# Side-chain requirements for a minibinder against a 2Fe-2S domain

A protein surface rich in hydroxyl, amide and charged groups poses a difficult chemical problem. Water already satisfies these groups, so a binder must replace the hydrogen bonds it displaces while burying what nonpolar surface it can. The site considered here is of this kind. It spans strand, helix and loop segments of a 2Fe-2S iron-sulfur cluster binding domain-containing protein from Bacteroidota.

The target sequence is: MSTVYKLTLVNDKKGLNLTIDVADGTSILNAAADADVTLPFLCRTGDCSSCVCKLSSGSVRHTPQTVLSETELNEGYMLACSAYITSDSVISTHKEKELAKYRKGI

The starting minibinder, of 75 residues, is: SNAMRDLMRFGEELERHGIKFKRVHLEIIREDGEIVYHIRARMEDGETYYFRKRGRRATAREALAEFLRRLLRQQ

Folding the sequences together gives this model.
Amino acid sequence: MSTVYKLTLVNDKKGLNLTIDVADGTSILNAAADADVTLPFLCRTGDCSSCVCKLSSGSVRHTPQTVLSETELNEGYMLACSAYITSDSVISTHKEKELAKYRKGI
Amino acid sequence: SNAMRDLMRFGEELERHGIKFKRVHLEIIREDGEIVYHIRARMEDGETYYFRKRGRRATAREALAEFLRRLLRQQ
Repeated sequence: MSTVYKLTLVNDKKGLNLTIDVADGTSILNAAADADVTLPFLCRTGDCSSCVCKLSSGSVRHTPQTVLSETELNEGYMLACSAYITSDSVISTHKEKELAKYRKGI
Repeated sequence: SNAMRDLMRFGEELERHGIKFKRVHLEIIREDGEIVYHIRARMEDGETYYFRKRGRRATAREALAEFLRRLLRQQ
């Protein structure tokens, strides 16, 4: 392990604004957990939308998944359990309610 | 058209480096008074690479070049 990135987790409604060091190859969900930030999850396998978050800046690699549509991916939605930052990044957390509203068209 | 040409060149560079992709998407967004470049590349194996760059002076070409550099590091 030789590469560490800065991950900033943000959610104004939850009072979250924390920057942590994340080793390459650690998922966003696990990196948050390692720093005592419990992000929402249910399946941990990329099969549900409980861990959905949004990329604000930076870069992310996301393993294959079928939960989010192409349109939702274009909006920046991603699954924290299946996403791995590849540079210093800022992530907006707790986006499941926003995604549900987006899907309903409200 | 300049953004389309930059995107086509980006795709050509991926192919030149042997990276097989299915789709590259570039979106230019205004957020909080800033221009944001959101770039997504979906690979033939299903992996997706996201890149987001913000700032008033960033260009699509610069954003794509930075994204290419990050992608090549991942290979």

Every structure and binding outcome below is a prediction, unsupported by any measurement of affinity. Each mutant is compared with the parent sequence, meaning the best design up to that point, and a change is carried forward only when it is favored.

## The binder's sheet and second helix

H38A, in the binder's second strand, leaves the calculation indifferent. Neither the starting design nor this mutant settles into a reliable position on the target, so no contacts are available to interpret the removal of the imidazole ring.

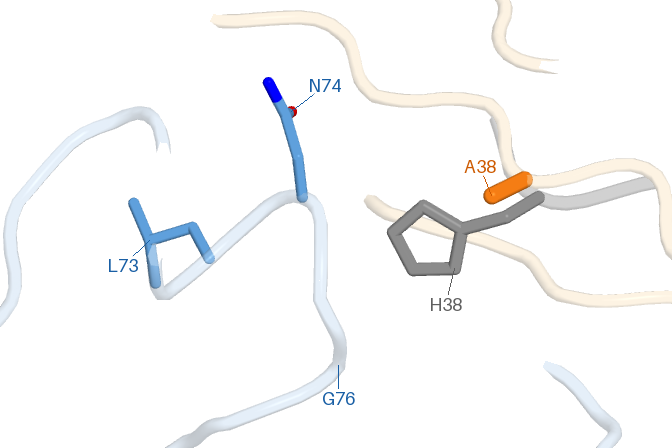
H38A beside target Leu73, Asn74 and Gly76, with the old side chain in gray, the new one in orange and target residues in blue. Dashes in these pictures mark polar contacts in a single prediction; the text counts only contacts that most of the models share.

R70E, in the second helix, is favored by the calculation, and this mutant becomes the parent sequence. The complex can now be modelled with confidence, with binder Glu70 resting against target Thr86 and hydrogen bonding to it. A carboxylate is a good acceptor for such a bond, but without a dependable structure for Arg70 the cause of the gain is uncertain.

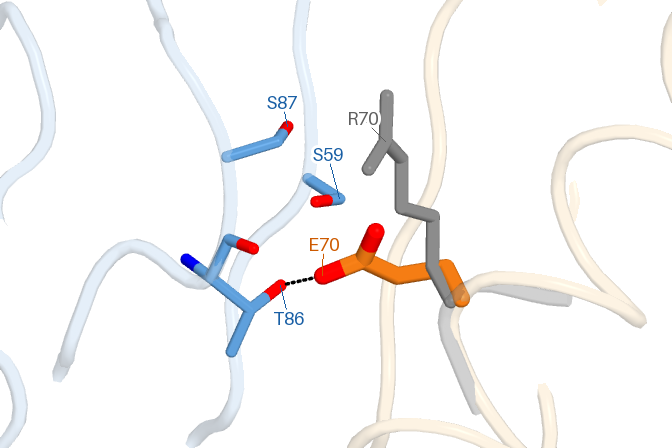
R70E with target Ser59, Thr86 and Ser87.

The third-strand change R52Q is strongly disfavored. In the parent sequence, binder Arg52 lies along target Leu55, Ser56 and Ser57, hydrogen bonds to the backbones of Leu55 and Glu75, and pairs its main chain with that of Gly58. With glutamine, the binder can no longer be placed reliably. The shorter, neutral side chain probably cannot bridge these separate segments of the target.

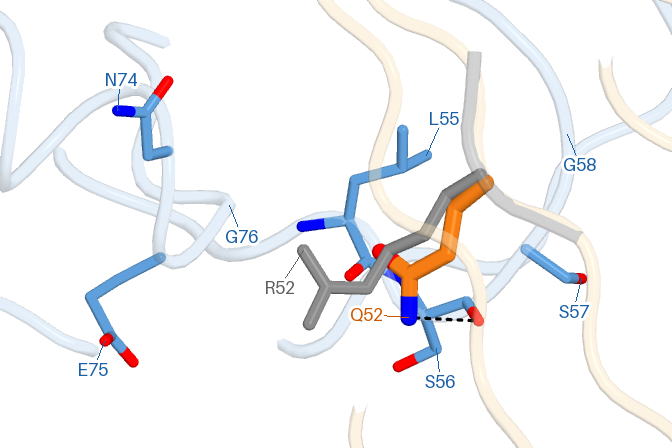
R52Q with target Leu55 to Gly58 and Asn74 to Gly76.

The calculation disfavors H38R. Binder His38 hydrogen bonds to the backbone of target Leu73 and sits against Asn74, whereas the mutant yields no trustworthy complex. A compact ring may fit against this target helix better than a long, flexible chain.

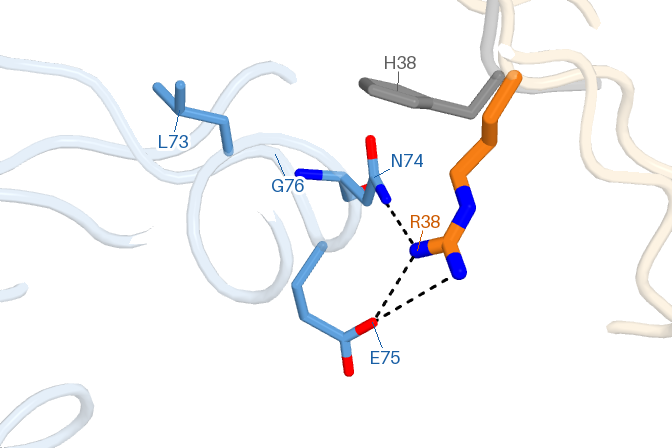
H38R with target Leu73, Asn74, Glu75 and Gly76.

Y50I, in the third strand, is strongly favored and enters the parent sequence. Binder Tyr50 contacts target Val60, His62, Leu73 and Met78, while Ile50 leans on target Leu55 and preserves the main-chain pairing with Val60. Nearby, binder Arg54 gains a hydrogen bond to target Ser56, and binder Arg52 loses its bond to the Leu55 backbone. Isoleucine is β-branched and well suited to strands, so it may let the paired strands seat better, even though tyrosine touches more of the target.

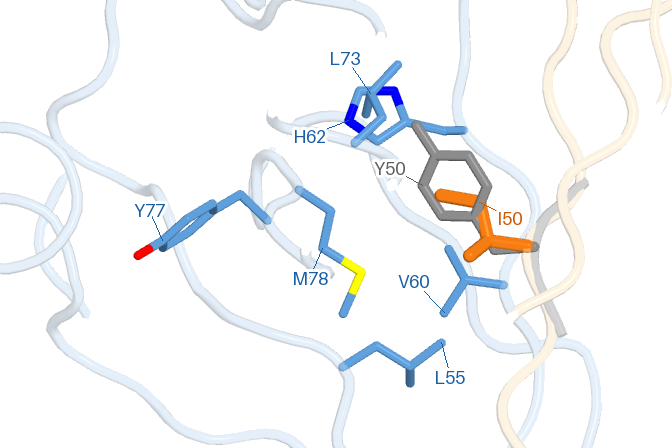
Y50I among target Leu55, Val60, His62, Leu73, Tyr77 and Met78.

## The target helix and the interface margins

H38N is disfavored by the calculation. Binder Asn38 hydrogen bonds to the backbone of target Asn74 instead of Leu73, and the packing supplied by the ring disappears, as does the bond from binder Arg54 to target Ser56. The ability to form a hydrogen bond seems insufficient here without histidine's shape.

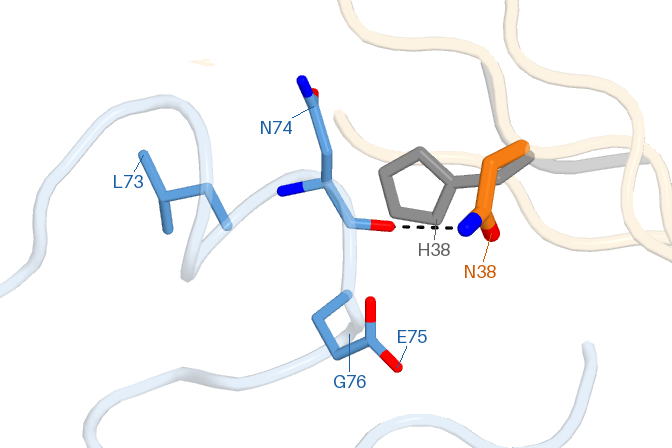
H38N beside target Leu73 to Gly76.

For Q74T, near the end of the binder's second helix, the outcome is essentially neutral. Both glutamine and threonine rest on target Thr86, suggesting that this contact tolerates a shorter polar side chain. Gln74 stays in the binder.

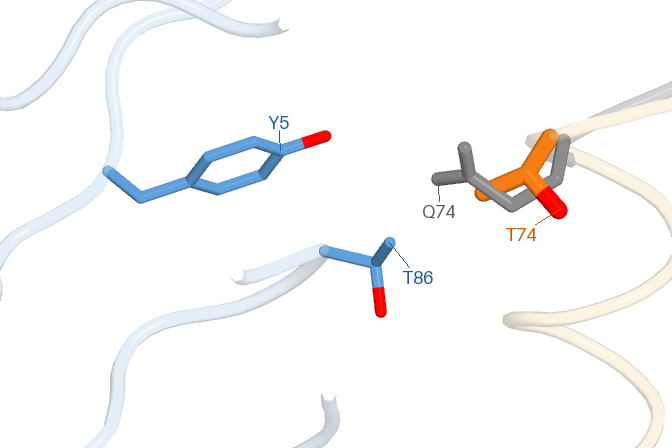
Q74T with target Tyr5 and Thr86.

H38R, now made in the parent sequence containing Ile50, is disfavored. This time the contacts can be read: binder Arg38 lies against target Glu75, forms a salt bridge with it and hydrogen bonds to the Asn74 backbone. It gives up histidine's bond to Leu73 and packing on Asn74, and binder Arg54 loses its bond to target Ser56. The new charge pair apparently does not repay these losses.

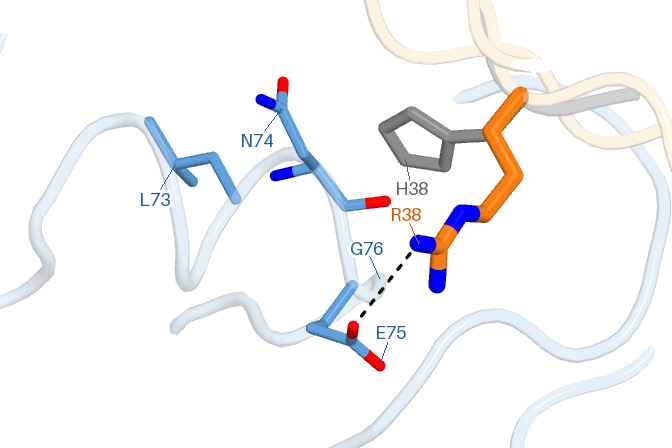
H38R alongside target Leu73, Asn74, Glu75 and Gly76.

The loop change D45I is neither favored nor disfavored. Either side chain only grazes target Pro64. Contacts appear elsewhere, from binder Phe51, Arg52 and Arg54 to target Ser59, the Leu55 backbone and Ser57 respectively, but they bring no clear predicted benefit.

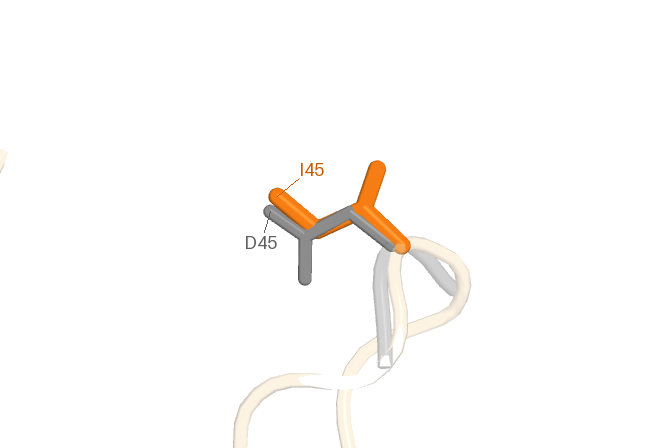
D45I, with no target residue near enough to be drawn.

E70K makes little difference to the calculation, and the binder keeps Glu70. In this parent sequence the glutamate only skims target Ser59, Thr86 and Ser87, while lysine settles against Ser87. Because charge reversal is tolerated, the earlier gain from R70E is hard to attribute simply to negative charge.

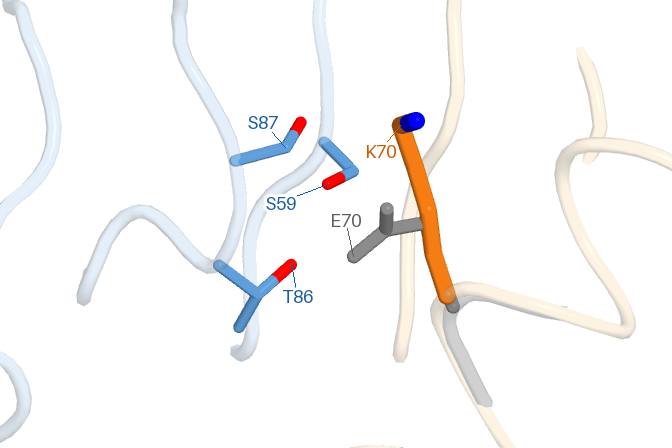
E70K with target Ser59, Thr86 and Ser87.

H38W is heavily disfavored. The contacts of binder His38 with target Leu73 and Asn74 give way to a complex that cannot be modelled with confidence. The indole is plausibly too bulky for a space that suits imidazole.

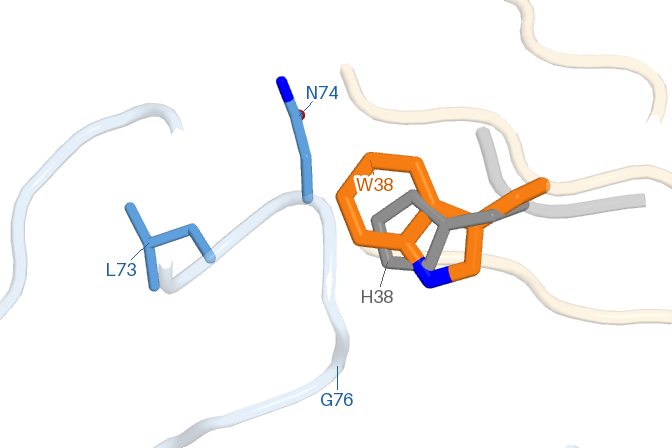
H38W next to target Leu73, Asn74 and Gly76.

## The paired strands and the adjoining sheet face

The calculation strongly disfavors R52G. Binder Arg52 here lies on target Leu55 and Ser56, pairs with Gly58 and hydrogen bonds to the backbones of Asn74 and Glu75. The glycine mutant has no reliable bound arrangement, probably because it removes the bridging side chain and may also loosen the strand.

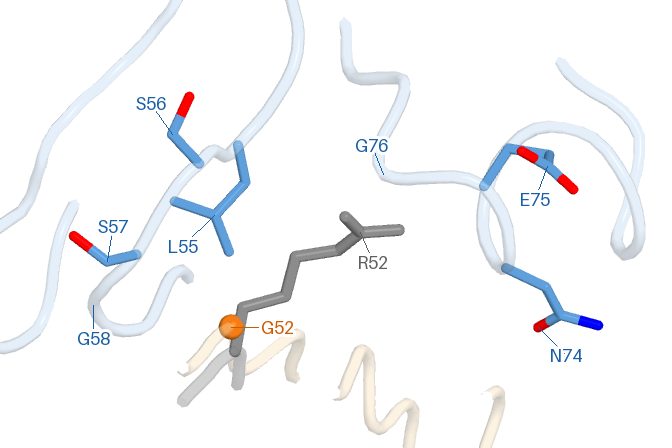
R52G with target Leu55 to Gly58 and Asn74 to Gly76.

F51H comes out about level with the parent sequence and is not retained. Binder Phe51 makes only glancing contact with target Leu55, Gly58 and Ser59. Histidine adds a hydrogen bond to Ser59, and binder Glu47 comes to rest on target Thr63. The new bond may do little more than replace one to water.

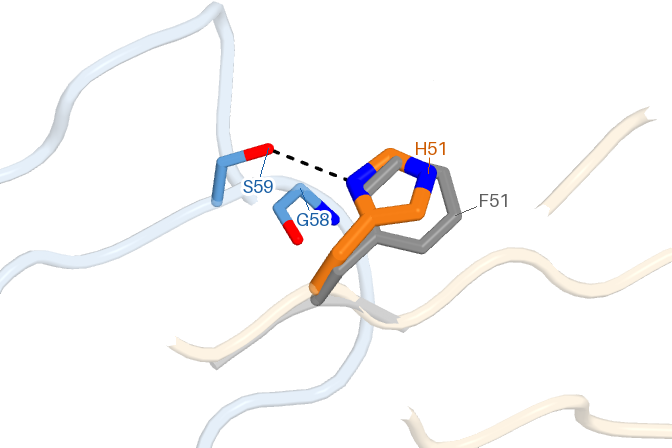
F51H with target Gly58 and Ser59.

R52F is disfavored by a wide margin. Binder Phe52 covers target Leu55, Ser56, Ser57 and Gly76 and keeps the pairing with Gly58, but its ring cannot hydrogen bond to the Asn74 and Glu75 backbones. The bond from binder Arg54 to target Ser56 also goes. Together with the glutamine and glycine mutants, this suggests that the position needs both reach and hydrogen-bond donors.

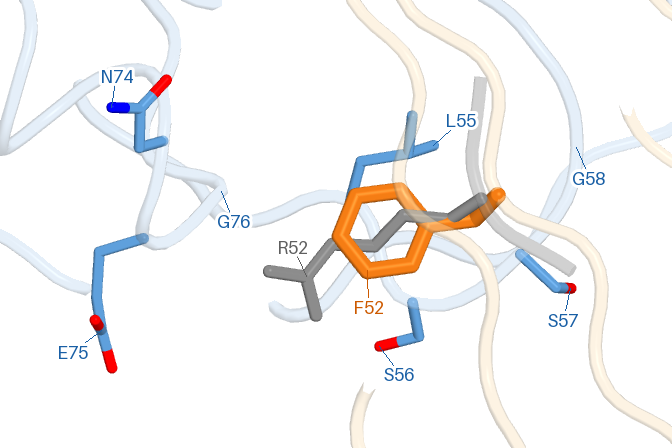
R52F amid target Leu55 to Gly58 and Asn74 to Gly76.

In the second strand, R42W is strongly disfavored by the calculation. Binder Arg42 forms a salt bridge with target Glu70, whereas tryptophan merely lies against it. Binder Arg54 loses its bond to target Ser56, although binder Arg52 regains its bond to the Leu55 backbone. Covering a carboxylate while removing a countercharge is a likely source of the penalty.

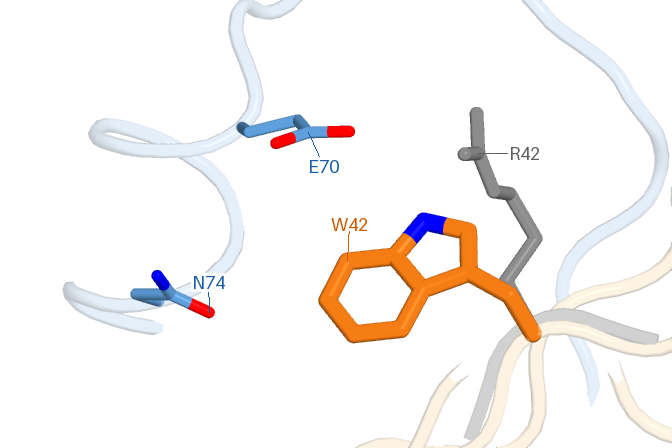
R42W with target Glu70 and Asn74.

F51K is strongly favored, and the mutant becomes the parent sequence. Binder Lys51 lies against target Ser59, which phenylalanine scarcely reaches. In addition, binder Ile50 now packs against target Val60, binder Arg54 meets target Ser57, and binder Glu70 hydrogen bonds to target Ser59. A flexible chain with a water-compatible tip may let the strands close more snugly than either ring does, though the contacts only partly explain so large a gain.

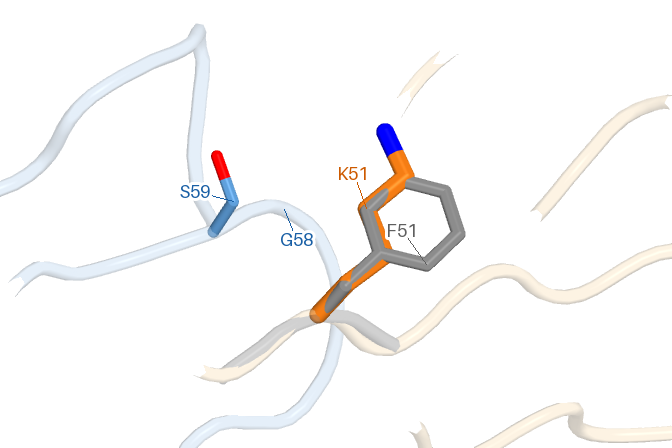
F51K beside target Gly58 and Ser59.

With R23K, in the first strand, the calculation shows no clear preference, so the binder retains Arg23. Lysine keeps the salt bridge to target Glu70 but lacks arginine's packing against it, which suggests that charge matters more than shape here.

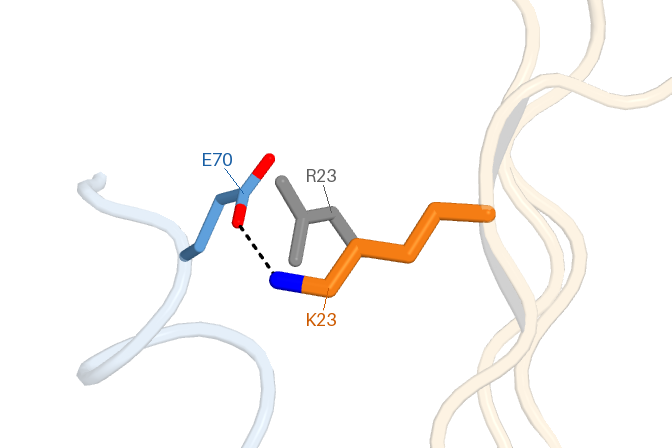
R23K with target Glu70.

## The interface as a whole

The best design carries R70E+Y50I+F51K and is strongly favored by the calculation over the start.

Its sequence is: SNAMRDLMRFGEELERHGIKFKRVHLEIIREDGEIVYHIRARMEDGETYIKRKRGRRATAREALAEFLRELLRQQ

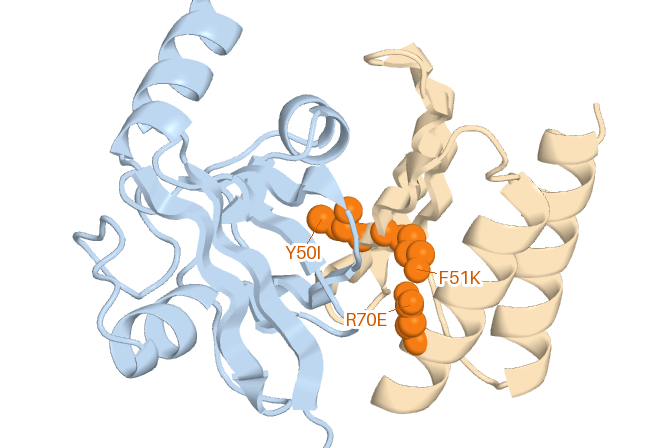
The final complex, with the target in pale blue, the binder in pale orange and side chains that differ from the start as orange spheres.

The predictions favor a binder whose third strand pairs with the target backbone, joining binder Thr48, Ile50 and Arg52 to target His62, Val60 and Gly58. Along this strand they prefer a branched aliphatic residue to tyrosine at position 50, lysine to a ring at 51, and arginine at 52, where it reaches the backbone of the target helix. Binder Arg54 bonds to target Ser56, a contact missing from several disfavored mutants, although position 54 itself is never varied.

Facing the target helix, the predictions favor histidine at binder position 38 and positive charge around target Glu70, supplied by binder Arg23, Arg40 and Arg42, with lysine serving about equally at 23. Binder positions 45 and 74 tolerate the changes examined, and position 70 accepts glutamate or lysine, with arginine faring worse than glutamate. The changes to avoid for predicted binding are exchanging the binder's His38 for a larger residue or asparagine, trading its Arg42 salt bridge for aromatic bulk, and removing the long hydrogen-bond donor at position 52.